# Side-chain replacements in an Fv against a winged helix-turn-helix regulator

The target was a winged helix-turn-helix transcriptional regulator from Bacillales, possibly a single domain of the full protein.

Target sequence: MTCVNDKGQLSPTQRKLLEVIDNNSLSIEKISEQTGLPMFKVRSNLREMNQNGIILEQDGLYRINP

The site included target L18, E19, R15 and N52 in helices, R63 and I64 in strands, and loop residues such as Q9, L10, D22 to S25, I54 and P66. The binder was an antibody Fv, numbered sequentially along each chain. Its residues are marked VH or VL, and unmarked residues belong to the target.

Starting design: VH: QVQLQQPGTELVNPGASLKMSCKTSGYTFKDAKIHWVKQTPGQGLEWIGAIVLQSGTTSYSQKFKGKATLTTDTSSSTAYMQLSSLTSEDSAVYYCARSKLLSLGYWGQGTSVTVSS VL: QIVLTQSPSSLAVSVGEKVTLSCKSSQSLVKPNNNYIFIAWYQQKSGRSPKLLLHWNSNRDSGVPDRFTGSGSGTDFTLTISSVKAEDLAVYYCQQQHNGVSTFGGGTKLEIK

Here is the predicted structure of the unmutated complex.
Amino acid sequence: MTCVNDKGQLSPTQRKLLEVIDNNSLSIEKISEQTGLPMFKVRSNLREMNQNGIILEQDGLYRINP
Amino acid sequence: QVQLQQPGTELVNPGASLKMSCKTSGYTFKDAKIHWVKQTPGQGLEWIGAIVLQSGTTSYSQKFKGKATLTTDTSSSTAYMQLSSLTSEDSAVYYCARSKLLSLGYWGQGTSVTVSS
Amino acid sequence: QIVLTQSPSSLAVSVGEKVTLSCKSSQSLVKPNNNYIFIAWYQQKSGRSPKLLLHWNSNRDSGVPDRFTGSGSGTDFTLTISSVKAEDLAVYYCQQQHNGVSTFGGGTKLEIK
Repeated sequence: MTCVNDKGQLSPTQRKLLEVIDNNSLSIEKISEQTGLPMFKVRSNLREMNQNGIILEQDGLYRINP
Repeated sequence: QVQLQQPGTELVNPGASLKMSCKTSGYTFKDAKIHWVKQTPGQGLEWIGAIVLQSGTTSYSQKFKGKATLTTDTSSSTAYMQLSSLTSEDSAVYYCARSKLLSLGYWGQGTSVTVSS
Repeated sequence: QIVLTQSPSSLAVSVGEKVTLSCKSSQSLVKPNNNYIFIAWYQQKSGRSPKLLLHWNSNRDSGVPDRFTGSGSGTDFTLTISSVKAEDLAVYYCQQQHNGVSTFGGGTKLEIK
């Protein structure tokens, strides 16, 4: 199940993840804590969004790709 | 709720410099940016530049390099813009805005600057 | 520098009509290996600060009515208001961001008959 549809719209899960890292860089653990989503769901969505260039990872911290 | 406080009105003499503030409410985030936008009647919105509150990293519109200087005071969560060598062409409303998902999602009320002889 | 050209510069419509506002970029806003297009739309009512309506091309900010939709790709972008209300009287601006630098379009003034 993709986090982004063919028109480039953010999925509800993807939007929730982006909102917690808005203006900040957070670890997977902190993102899971703040979103209430399980770690495996956070990890898989972050990997997908990182591969699509939506977010960046550095030293275990995730942020929105400017 | 994010709020941005700006002084309402500034009257200044030509040739002077003016440093205006933009105080953000509440919590300061590592990557939060404050953007500055100029609006003169009839010309719409012009982006001046942006500054990351915590790091002080700046970017500027080429037009405003040498005119505007952006700084921050992280202890008070305040961004500043200094305008140098003021002329009547600098008379405008100057907004600050804080980033929201990379967009300008939270806006101050604007500072109305009048440069008079 | 990327120039955004908005058209029309102004228009007047009746309540209930559909309105389409254009924003054209001097360069493609599509990045390599990134399906997302950063274009944002703002509403500014007379005497007020601008308000974010849409960002990331088609994503509404929270609290924005669903009658406001954004679309487009490459260089051509639109803001559509499906059924205009009296409170939609405003100037509408598009904005892009590229490599940390941003520009606004010149704006479209929407008047209600």

All structures and outcomes here came from computational prediction, not from measurement.

## Trial 1: VL N33Q

VL N33, in CDR-L1, only grazed target N52 and G53. With glutamine introduced, the verdict for predicted binding was no real change, and the starting design remained the current lead. VL Q33 still brushed N52, so a longer amide apparently found little to engage.

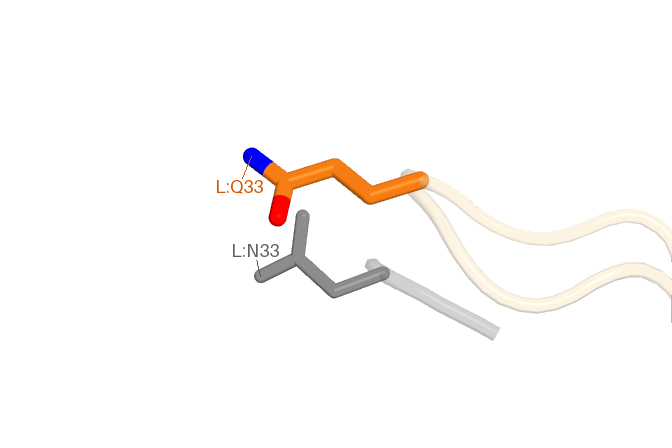
VL N33Q, with no target residue near enough to draw; close-ups show the old side chain in gray, the new one in orange and target residues in blue. Here and below, any dashes link polar atoms that lie close in one sampled model; the text goes by what most predictions agree on, which may be fewer bonds.

## Trial 2: VH D31H

VH D31, in CDR-H1, formed a salt bridge with target R63, hydrogen-bonded to S25, packed against N23 and N24, and made a backbone-to-backbone bond with N23. The prediction was that histidine strengthened binding, and this variant became the current lead.

VH H31 retained only packing against R63. Nearby, VH Y27 gained packing on N23 and a bond to its backbone, and VH F29 reached D22, while VH A32 and VH S99 lost their N23 contacts. An imidazole can lie against an arginine, and this, with the rearranged loop contacts, may have outweighed the lost salt bridge.

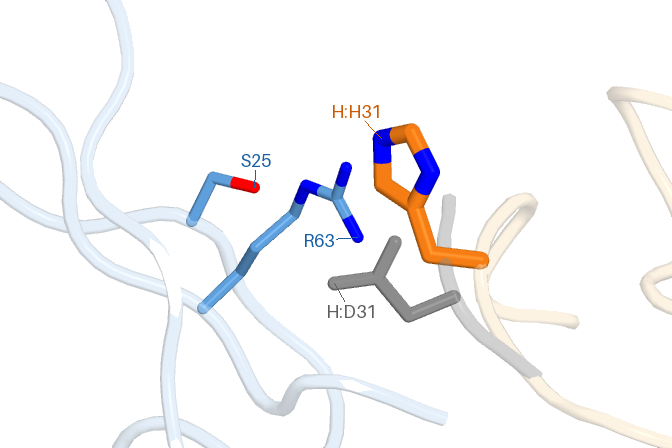
VH D31H with target S25 and R63, the old binder overlaid on the new pose.

## Trial 3: VH V52S

VH V52, in CDR-H2, packed against target P66. The replacement with serine was predicted to be strongly affinity-reducing and was dropped. VH S52 had no stable target contact, and the recent gains at VH Y27 and VH F29 disappeared. A small hydroxyl side chain probably could not replace valine against the nonpolar proline ring or support the neighbouring loop.

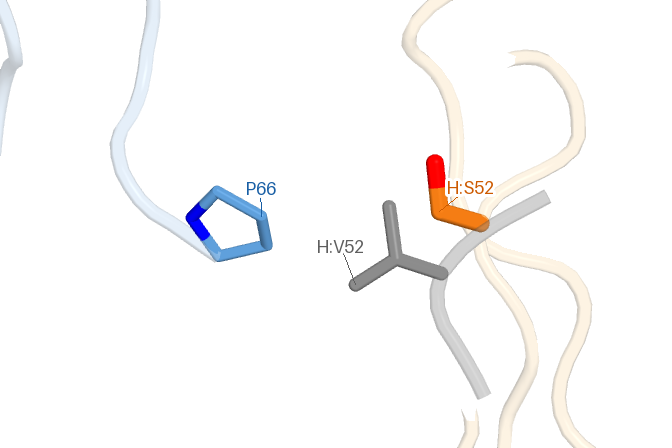
VH V52S with target P66.

## Trial 4: VL N33Q

In the current lead, VL N33 made only glancing contact with target N52. Against that lead, the glutamine variant roughly tied on predicted affinity and was not kept. VL Q33 was equally peripheral, and VL S58 lost its packing on Q9 at no evident cost.

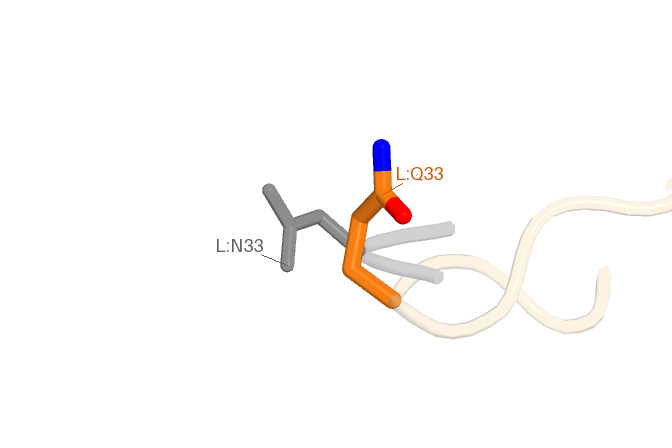
VL N33Q, with no target residue close enough to show.

## Trial 5: VL N59I

VL N59, in CDR-L2, rested against target L10. With isoleucine there, modelled affinity was similar to that of the current lead, which stayed in place. VL I59 packed on both L10 and R15, while VL S58 lost Q9. The leucine seemed to accept either a polar or a hydrophobic neighbour.

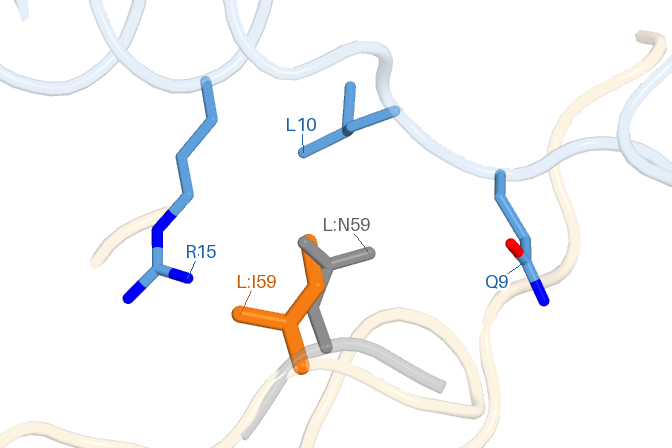
VL N59I with target Q9, L10 and R15.

## Trial 6: VL Y36M

VL Y36, in CDR-L1, packed against target L10, Q14, N52 and I54 and hydrogen-bonded to Q14. Methionine neither raised nor lowered predicted affinity appreciably and was not adopted.

VL M36 only skimmed I54. VL N35 lost its bond to N52 and VL W56 its packing on L18, while VL N59 gained a bond to the L10 backbone. The contacts did not explain why these losses cost so little.

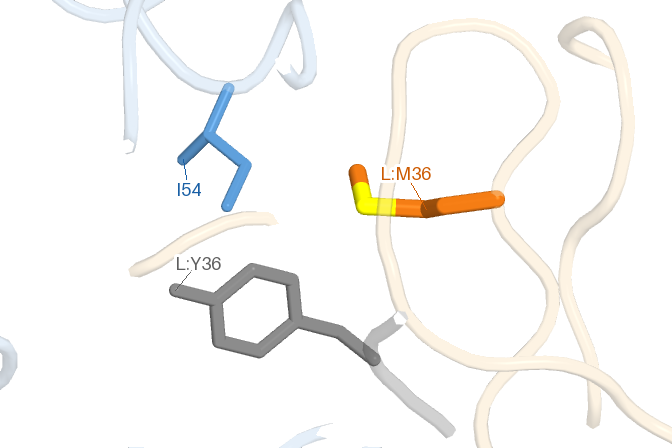
VL Y36M with target I54, the old binder overlaid on the new pose.

## Trial 7: VL N35Y

VL N35, in CDR-L1, hydrogen-bonded to target N52 through its backbone. With tyrosine introduced, computed binding was essentially unchanged, and the lead stood. VL Y35 made a backbone-to-backbone bond with G8 instead, and VL S58 lost Q9. One main-chain bond may simply have substituted for another.

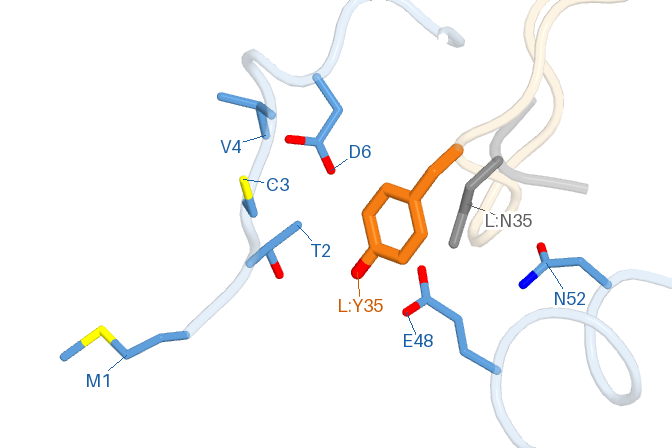
VL N35Y with target M1, T2, C3, V4, D6, E48 and N52.

## Trial 8: VL N33K

VL N33 sat at the fringe of the site, just reaching target N52. Lysine was expected to leave binding about where it was and was not carried forward. VL K33 also only grazed N52, and VL N59 gained a bond to the L10 backbone. Added charge, like added length, appeared to matter little here.

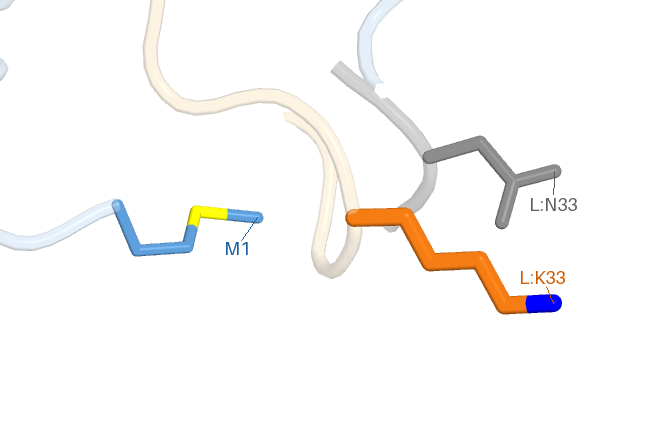
VL N33K with target M1.

## Trial 9: VH K100R

VH K100, in CDR-H3, made slight contact with target D22. Arginine came out as affinity-neutral in the prediction, so lysine stayed. VH R100 engaged D22 no more closely. Although arginine pairs well with aspartate, no salt bridge appeared, perhaps because the position was poorly placed for one.

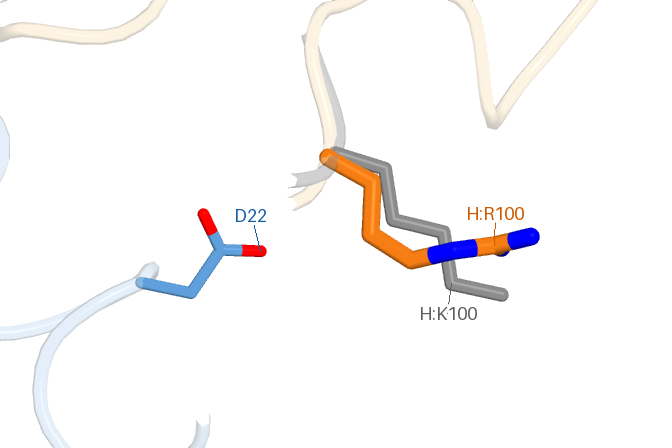
VH K100R with target D22.

## Trial 10: VL Y36L

VL Y36 lay against target L10, Q14, N52 and I54, with a hydrogen bond to Q14. Against the current lead, the leucine variant lost on predicted affinity and was discarded.

VL L36 packed on V4 and I54. VL N35 lost its N52 bond and VL W56 came away from both L18 and I54, despite new contacts from VL N34 to N52 and from VL N59 to Q9 and L10. Methionine had also given up the Q14 bond, so that loss alone was an unlikely cause. Branched leucine may have disturbed VL W56 more than flexible methionine, which had preserved the tryptophan's contact with I54.

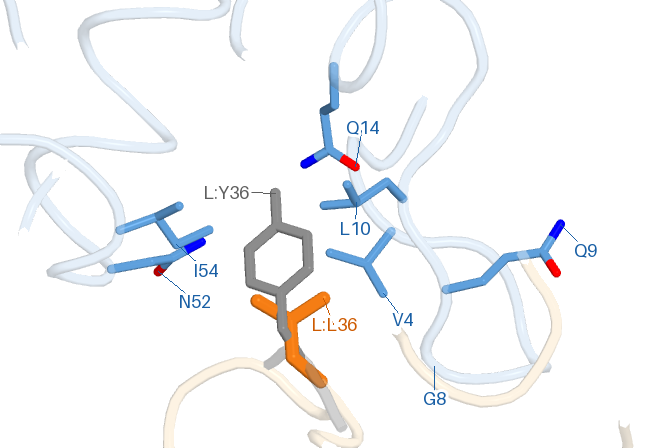
VL Y36L with target V4, G8, Q9, L10, Q14, N52 and I54.

## Trial 11: VH A32V

VH A32, in CDR-H1, had no stable target contact in the current lead. With valine there, predicted affinity was much higher, and the variant became the new lead, carrying VH D31H with it.

VH V32 packed against target N23, and the pose shifted. VH K30 and VH H31 each gained backbone-to-backbone bonding with N23, and VH H31 also packed on it. VH Y27 let go of N23, and VH F29 of D22. The larger, beta-branched side chain probably filled space beside N23 and set the loop's main chain in position to bond with it.

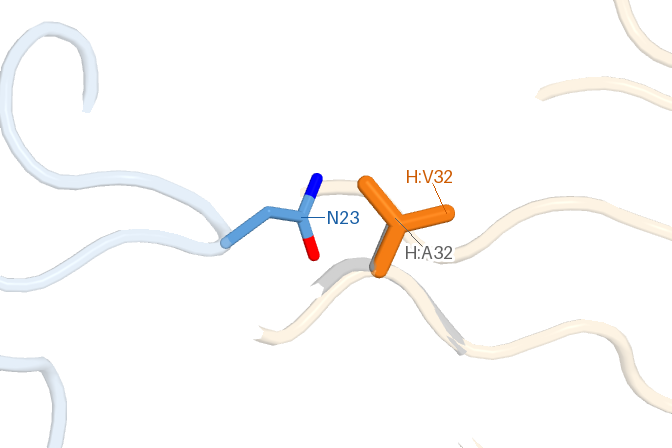
VH A32V with target N23, the old binder overlaid on the new pose.

## Trial 12: VL S62T

VL S62, in CDR-L2, lightly touched target R15. Threonine lowered predicted affinity relative to the current lead and was not retained. VL T62 touched R15 just as lightly, and VL W56 gained packing on L10, so the contacts offered no explanation for the decline.

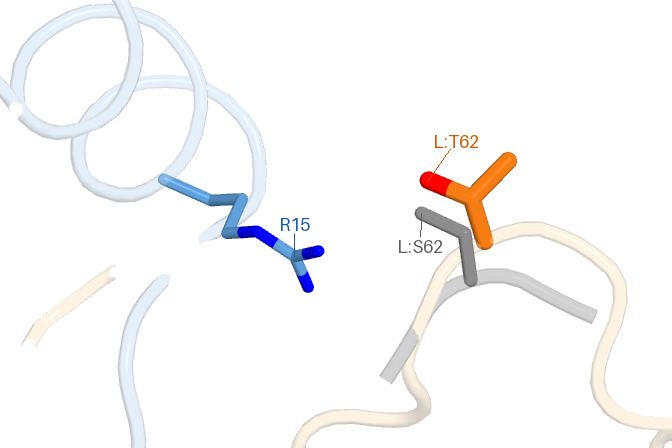
VL S62T with target R15.

## Trial 13: VL Y36M

In the shifted pose, VL Y36 packed only against target I54. With methionine introduced, the predicted verdict was little or no change, and tyrosine stayed. VL M36 had no persistent contact, but VL W56 gained packing on L18 and VL S58 bonded to the G8 backbone, which may have compensated.

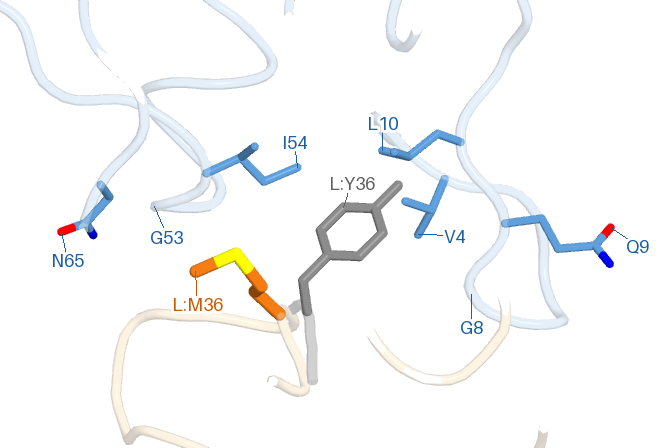
VL Y36M with target V4, G8, Q9, L10, G53, I54 and N65.

## Trial 14: VH K30Y

VH K30, in CDR-H1, made a backbone-to-backbone bond with target N23. The prediction was that tyrosine weakened binding sharply, and it was dropped.

VH Y30 had no lasting target contact. VH F29 lost N24, VH S99 lost its backbone bond to N23, and VL W56 exchanged I64 for L10 and L18. Because lysine had bonded through its main chain, the bulky ring probably acted indirectly, unsettling the loop around N23.

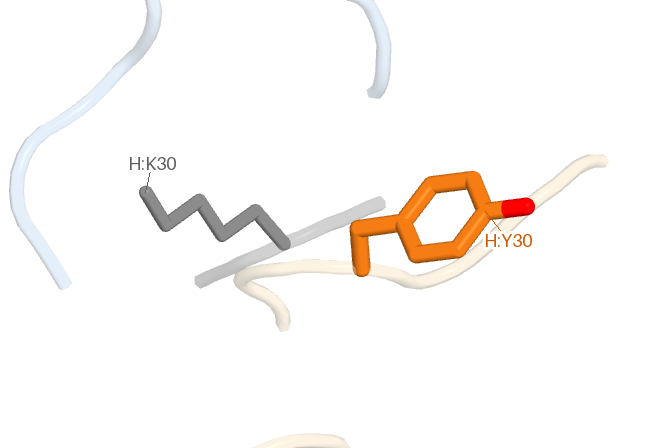
VH K30Y, the old binder overlaid on the new pose, with no target residue near enough to draw.

## Trial 15: VL S58D

VL S58, in CDR-L2, just brushed target Q9. The aspartate variant was predicted to be about level in affinity and did not displace the lead. VL D58 packed on and hydrogen-bonded to Q9, and VL W56 gained L10 and L18. The new bond may have done little more than repay the cost of desolvating a carboxylate.

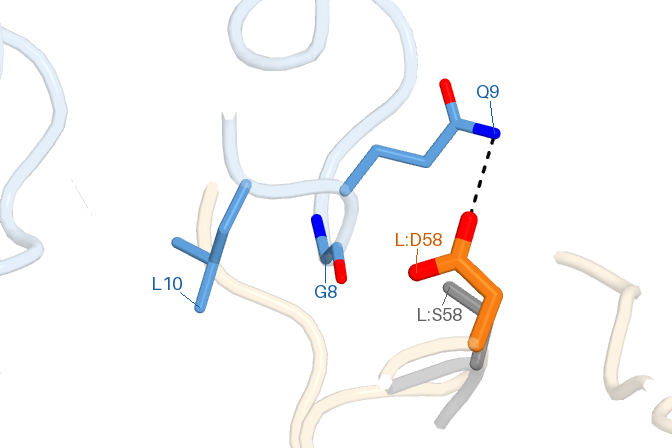
VL S58D with target G8, Q9 and L10.

## The final design

The best design overall was VH D31H/A32V, with VL unchanged. Its interface was modelled with confidence, and it was predicted to bind far better than the start.

Final design: VH: QVQLQQPGTELVNPGASLKMSCKTSGYTFKHVKIHWVKQTPGQGLEWIGAIVLQSGTTSYSQKFKGKATLTTDTSSSTAYMQLSSLTSEDSAVYYCARSKLLSLGYWGQGTSVTVSS VL: QIVLTQSPSSLAVSVGEKVTLSCKSSQSLVKPNNNYIFIAWYQQKSGRSPKLLLHWNSNRDSGVPDRFTGSGSGTDFTLTISSVKAEDLAVYYCQQQHNGVSTFGGGTKLEIK

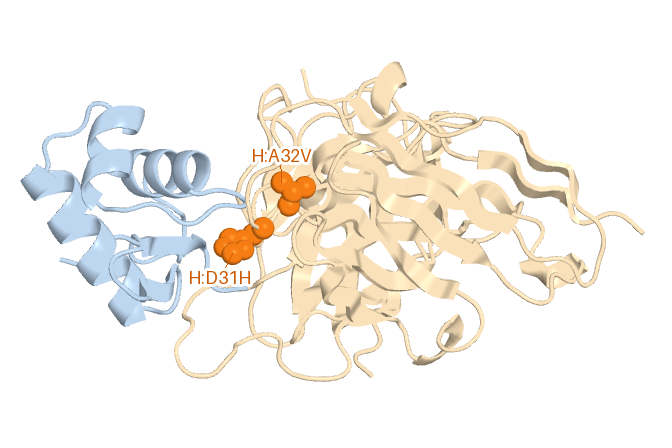
The whole final complex, with the target in pale blue, the binder in pale orange and the side chains that differ from the start as orange spheres.

## What this target wants from a binder

The predictions favored a close fit around the target's D22 to S25 loop, especially N23. They preferred valine to alanine at VH 32, against N23, and histidine to aspartate at VH 31, where it finally contacted N23, N24, S25 and R63. Main-chain bonds from VH K30 and VH H31, packing from VH F29 and hydrogen bonds from VH S99 completed this grip.

Hydrophobic side chains carried much of the remaining modelled interface: VH L101 on L18, E19 and D22, VH L102 on I64, and VL W56 on I54 and I64. These positions were not varied, so their preferences remained untested.

The predictions argued most strongly against tyrosine at VH 30 and serine in place of the nonpolar VH V52, and also against threonine at VL 62 and leucine at VL 36, where tyrosine and methionine were both tolerated. The replacements tried at VL 33, 35, 58 and 59 and VH 100 brought no clear predicted gain, even when they added contacts.